The target is a STAS domain-containing protein from Thiopseudomonas alkaliphila.

Target sequence: MAAAEINLQNQQLSLRGVLDYSTAPALLRQGKALIASAEGATLEINCTEVSKSSSVGLALVLAFMREGLRGNKQLSIVGLPKDMQQIAEVCQLLPLLAATTK

Starting binder sequence: EDFEEAFEKLLDQVGDNPSLRKRARKIFKRIKKRLEEEEKEEDESEEEKRERREFLLSLFGDVLWLWVKYDEREEN

Modelled complex:
Amino acid sequence: MAAAEINLQNQQLSLRGVLDYSTAPALLRQGKALIASAEGATLEINCTEVSKSSSVGLALVLAFMREGLRGNKQLSIVGLPKDMQQIAEVCQLLPLLAATTK
Amino acid sequence: EDFEEAFEKLLDQVGDNPSLRKRARKIFKRIKKRLEEEEKEEDESEEEKRERREFLLSLFGDVLWLWVKYDEREEN
């Protein structure tokens, strides 16, 4: 049984574990607070330790991107899971992700 | 009220651009369909279903906001 975690260290917001409807509300609240208090000009959203996700996981990433952009941060995403990439592609979100995460 | 009514109110965030509003409707339908397919794969309570719908609206609001910012930067 995997727990989900989120933390911010060295301008890197790391997601870990299973991203589903049961874990998402807490992760969203925690991630927004971490990003709002984050210092620095960059924010990297790290998904390399996400073990299982779905459209819920993509929704979390988009919400964190929004919060980072509100704070005028330069965004990057590493380790975006393939199922999230497929959802983004179907929803025509890949250009948006590329434009906002250099 | 109705899920579609909540969606229409979110569309007001993109203003009066007919092309952007049309694209947003297409994206919303795709996201909604994908989430409903995931919903069929799980056994959920009524509260869990309500939370998923609220999360969908939040997701769509974030997508719209990001699209507006992207469009303002690219002008295309």

Every structure and outcome here is computed, so the verdicts reflect predicted interfaces rather than measured affinities.

## Mutant 1: R30W and E38Q

Changing the binder's second helix with R30W and E38Q is expected to reduce affinity. Originally, R30 hydrogen-bonds to the backbone of target V90, while binder E38 bonds to both the backbone and side chain of target S55. The mutant cannot be placed reliably, so its contacts are unknown. Either change may disturb a polar anchor, and the starting binder remains the working design.

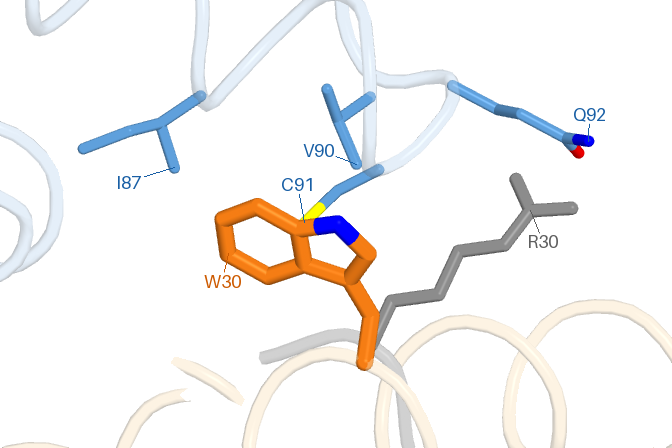
R30W overlaid on the earlier pose near target I87, V90, C91 and Q92, with the old side chain gray, the new one orange and target residues blue. Only one of the repeated predictions is pictured each time, with dashes for its possible hydrogen bonds; the text counts only contacts that most of the models share.

## Mutant 2: I31L and L66F

With I31L and L66F, computed binding goes up. Binder L31 meets target C91 just as isoleucine does. On the third helix, F66 keeps leucine's contacts with target L62, M65, R66 and L96 and also reaches L69. The ring plausibly fills this mostly nonpolar patch more completely, though its effect isn't isolated. Both changes enter the working design.

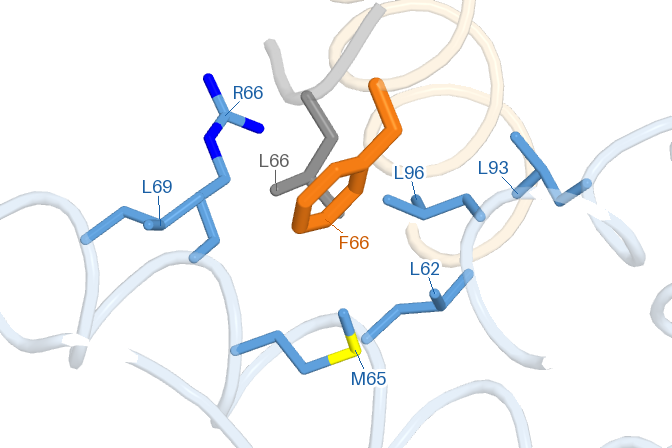
L66F beside target L62, M65, R66, L69, L93 and L96.

## Mutant 3: D62I and W67Y

The combination of D62I and W67Y scores about level with the working design. Binder position 62 gives up a salt bridge to target R66 and gains nonpolar contact with A63. Binder Y67 stays against target L93 and trades contact with Q92 for a hydrogen bond to the C91 backbone. Gains and losses may cancel, and neither change is kept.

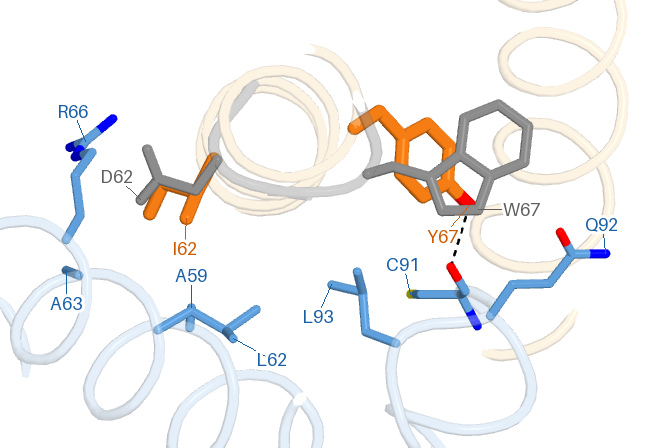
D62I and W67Y with target L62, A63, R66 and C91 to L93.

## Mutant 4: R30Q and L35E

R30Q and L35E leave predicted affinity essentially unchanged. Binder Q30 rests against target V90, as arginine does in the working design. Binder E35 replaces leucine's contact with target S55 with a hydrogen bond. These second-helix positions seem to tolerate different chemistry, but the working design stays as it is.

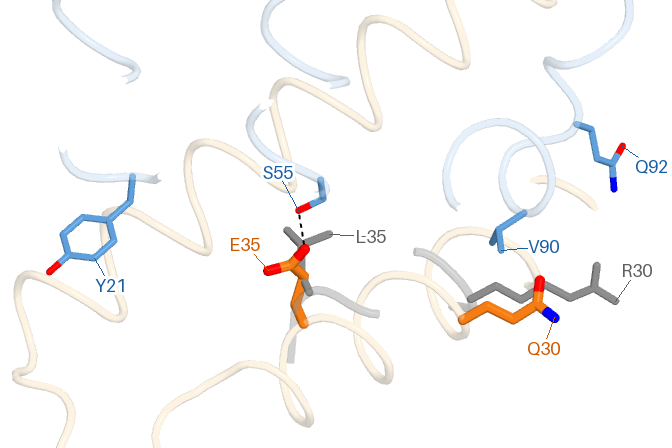
R30Q and L35E near target Y21, S55, V90 and Q92.

## Mutant 5: V63L and W65D

After V63L and W65D, the modelled interaction gets much weaker. In the working design, binder V63 sits against target C91 and L93, and binder W65 covers target R66 and L69. Aspartate might seem a good partner for arginine, but it cannot replace a broad ring surface, and leucine could crowd position 63. With no dependable pose for the mutant, these remain guesses. Both changes are dropped.

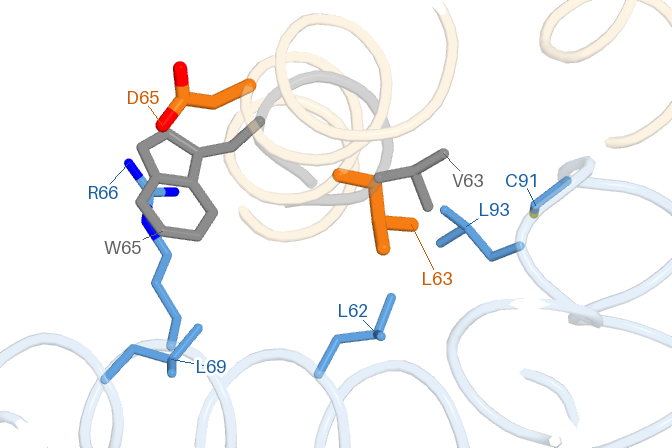
V63L and W65D overlaid on the earlier pose near target L62, R66, L69, C91 and L93.

## Mutant 6: F55W, W65A and Y70E

The mutant carrying F55W, W65A and Y70E scores below the working design. Binder W55 loses target Y21 but extends to P25, L28 and L60. Farther along the same helix, A65 only grazes target R66 and loses L69, while E70 gives up tyrosine's contact with target L96. Stripping away these rings probably outweighs any benefit from the tryptophan, and the mutant is set aside.

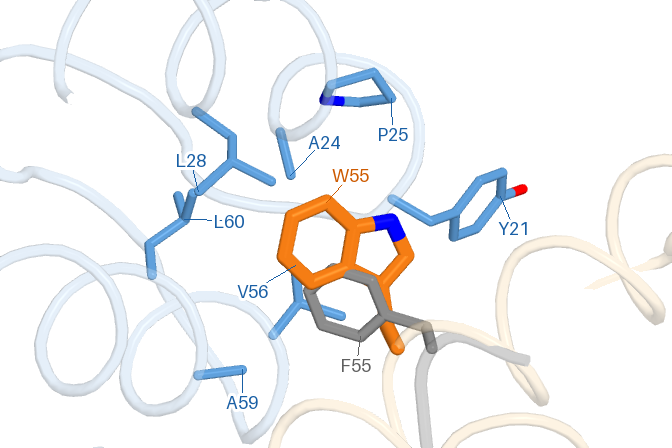
F55W among target Y21, A24, P25, L28, V56, A59 and L60.

## Mutant 7: F55W, V63T and W67H

Together, F55W, V63T and W67H are expected to enhance affinity. Binder W55 retains phenylalanine's contacts with target Y21, A24, V56 and A59 while adding P25, L28 and L60, a hydrophobic surface well suited to a larger ring. Binder T63, shaped much like valine, preserves contact with target C91 and L93.

Binder H67 shifts from target L93 to L96 and hydrogen-bonds to the backbone of C91 and Q92. Wider burial and new backbone bonds could both contribute, and all three changes are carried forward.

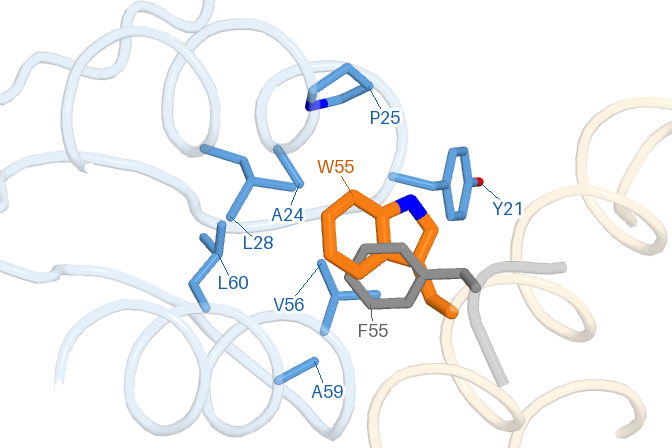
F55W with target Y21, A24, P25, L28, V56, A59 and L60.

## Mutant 8: F66A and H67L

Computed binding goes down sharply with F66A and H67L. Binder A66 loses the ring's hold on target L62, M65, R66 and L69, and merely brushes L93 and L96. Binder L67 has no polar side-chain atoms to bond with the target backbone at C91 and Q92. Losing both burial and hydrogen bonds likely explains the drop, so neither change is adopted.

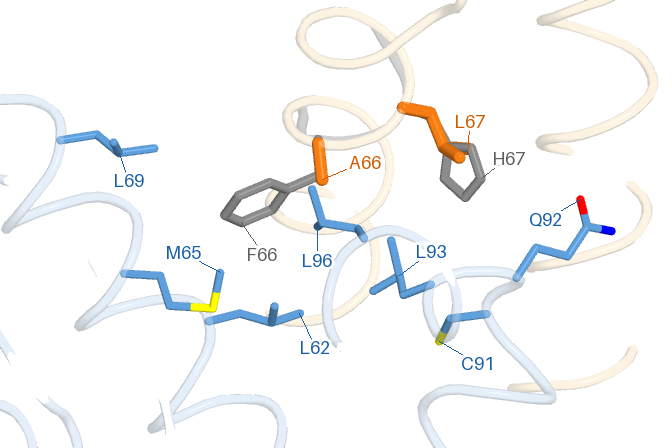
F66A and H67L near target L62, M65, L69, C91 to L93 and L96.

## Mutant 9: R34Q and R73A

R34Q with R73A makes little difference to the modelled interaction. Binder R34 hydrogen-bonds to target Q86 and lies against I87, whereas the shorter glutamine keeps only a faint contact with I87. Binder position 73 has no consistent target partner in either form. The Q86 bond appears dispensable, and the working design is unchanged.

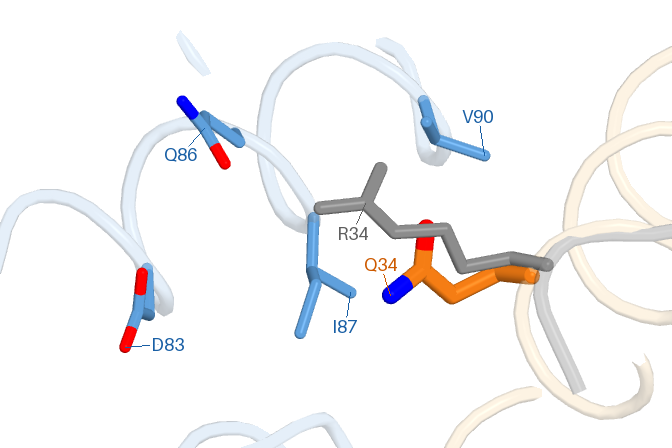
R34Q near target D83, Q86, I87 and V90.

## Mutant 10: E48N, F66Y and H67Y

Introducing E48N, F66Y and H67Y is expected to reduce affinity. Binder N48 loses glutamate's hydrogen bond and contact with target Y21. Binder Y66 bonds to the target backbone at L62 and R66 and reaches L96, but leaves L69. Binder Y67 keeps the backbone bond to target C91 without the one to Q92. The new bonds apparently fail to repay the losses, and none of the changes is kept.

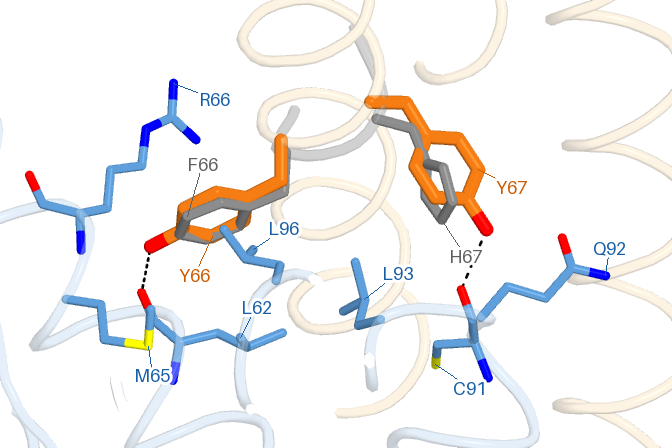
F66Y and H67Y with target L62, M65, R66, C91 to L93 and L96.

## Mutant 11: E48D and L59F

The modelled interaction gets weaker with E48D and L59F. Binder D48 retains the negative charge but loses target Y21, suggesting that reach matters there. Binder F59 keeps target L58, A59 and L62, and exchanges S55 for I87 and C91. Meanwhile, binder W55 loses contact with target V56, so the ring may be unsettling its neighbors. The working design keeps E48 and L59.

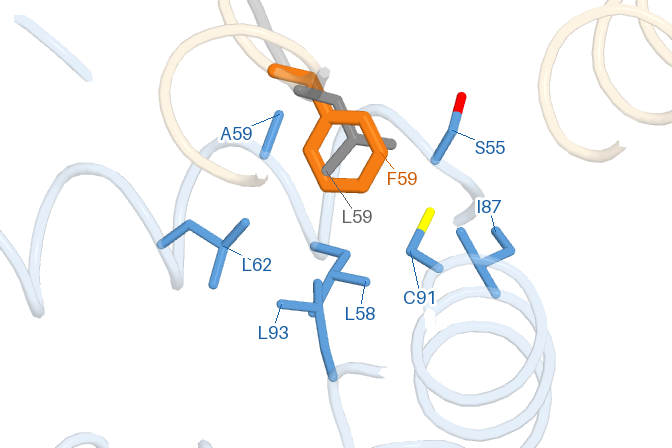
L59F among target S55, L58, A59, L62, I87, C91 and L93.

## Mutant 12: L59Y and R73Y

With L59Y and R73Y, the binder scores far below the working design. Like phenylalanine, binder Y59 reaches target C91 and loses S55, while binder I27 and L31 lose contact with target Q92 and V90, respectively. Position 73 still makes no regular contact, so suspicion falls on fitting a bulky ring and its hydroxyl into the largely nonpolar site at 59. Both changes are discarded.

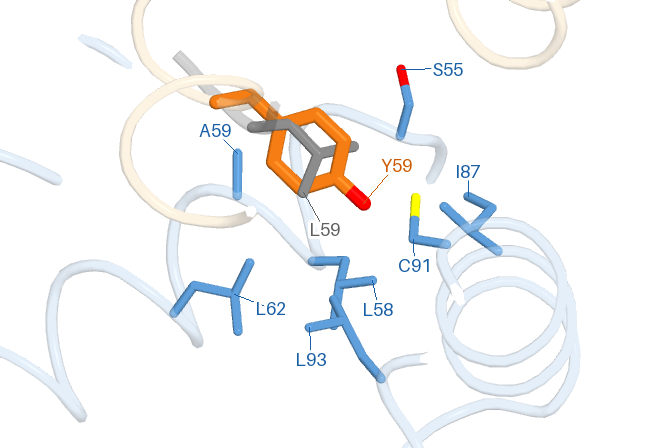
L59Y among target S55, L58, A59, L62, I87, C91 and L93.

## Mutant 13: E44F and Y70H

E44F and Y70H make computed binding go up. In the binder's loop, E44 only skims target Y21, and F44 finds no consistent partner in this model. Binder H70 keeps tyrosine's contact with target L96 but loses A99. These contacts don't explain the improvement. Both changes join the working design.

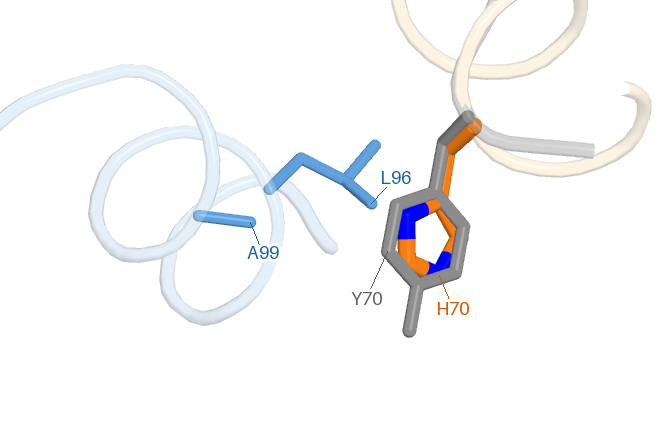
Y70H beside target L96 and A99.

## Mutant 14: R52H and L56V

The modelled interaction gets stronger with R52H and L56V. Neither original binder residue engages the target consistently; H52 now lightly touches target Y21, S54 and V56, and binder V56 brushes target S55. Elsewhere, binder E38 regains its hydrogen bonds to the backbone and side chain of target S55. The smaller residues may let this region settle into a better fit, and both are carried forward.

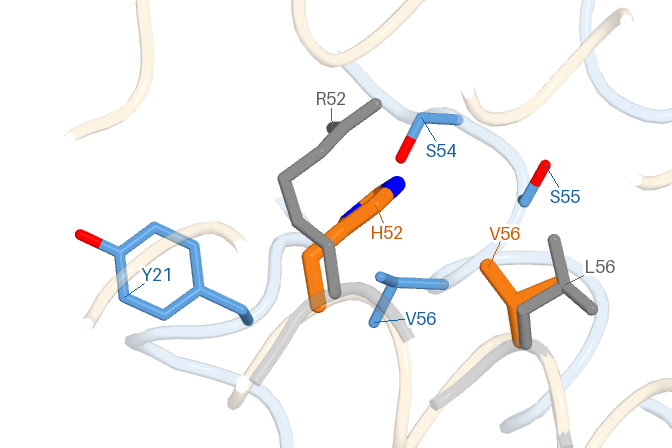
R52H and L56V near target Y21, S54, S55 and V56.

## Mutant 15: D62N and K69R

Predicted affinity holds roughly steady with D62N and K69R. Binder N62 stays against target L62 and replaces the salt bridge to R66 with a hydrogen bond. Binder R69 reaches target L69, which lysine does not. As in mutant 3, the salt bridge looks replaceable, although the partner change could be compensating. The working design takes neither change.

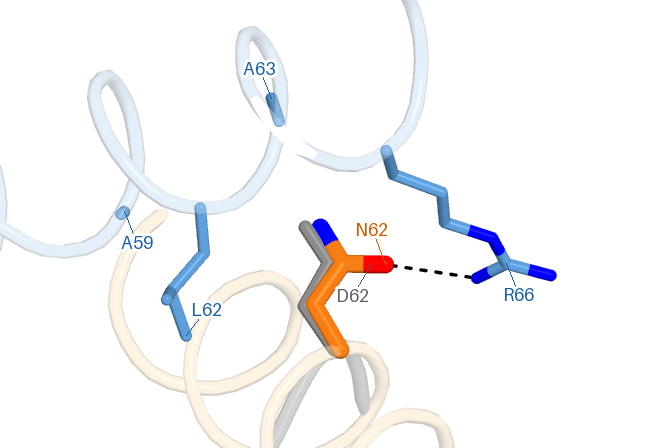
D62N near target A59, L62, A63 and R66.

## Mutant 16: D62N and W65F

Pairing D62N with W65F makes computed binding go down. Binder N62 again hydrogen-bonds to target R66, while the smaller ring at binder position 65 keeps target R66 but loses L69. Since D62N is tolerated alongside K69R, the likelier cause is the loss of tryptophan's reach. Neither change is kept.

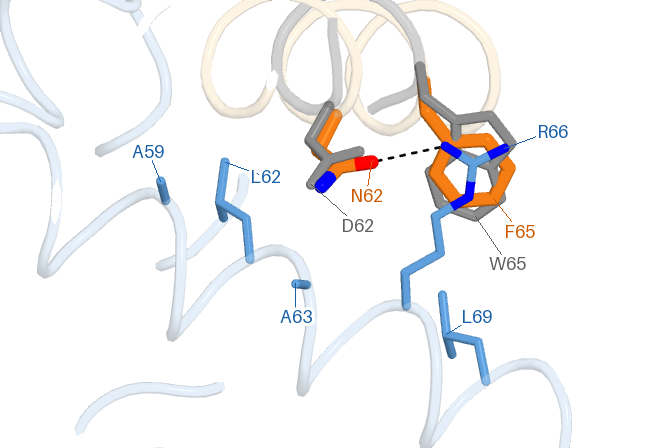
D62N and W65F with target A59, L62, A63, R66 and L69.

## The final design and the target's preferences

The best design overall is mutant 14, carrying I31L, E44F, R52H, F55W, L56V, V63T, L66F, W67H and Y70H. It scores far above the starting binder and has a confidently predicted interface.

Final sequence: EDFEEAFEKLLDQVGDNPSLRKRARKIFKRLKKRLEEEEKEEDFSEEEKREHREWVLSLFGDTLWFHVKHDEREEN

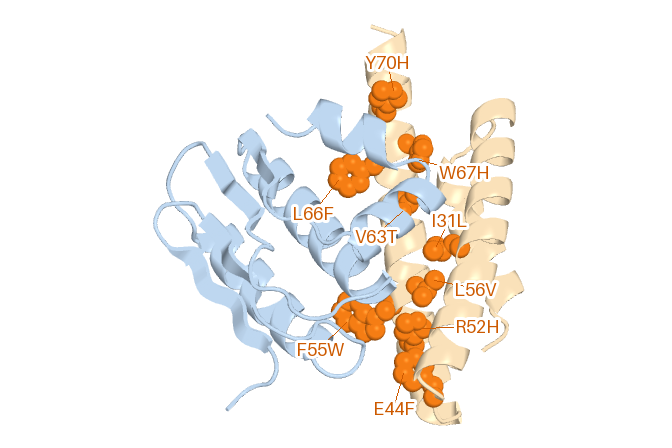
The final complex, with the target pale blue, the binder pale orange and side chains that differ from the start shown as orange spheres.

The predictions favor an interface carried mainly by the binder's third helix, though the combined changes leave individual contributions uncertain. They favor large aromatics at three binder positions: W55 over target Y21, A24, P25, L28, V56 and L60; W65 across target R66 and L69; and F66 against target L62, M65, R66 and L69. Between them, moderate sizes fit best, with leucine at 59 and a compact residue such as threonine at 63.

The favored polar groups are binder H67 at the target's C91 and Q92 backbone, binder E38 at target S55, and binder E48 at target Y21, which F44 also contacts in the final model. Binder L31 covers target C91, and H70 covers target L96. Binder positions 30, 34, 35 and 62 appear more forgiving, although the mutant with tryptophan at 30 fares poorly.

The predictions argue against shrinking the rings at 65 and 66, putting an aromatic at 59, shortening E48, or giving up the backbone hydrogen bonds made by H67.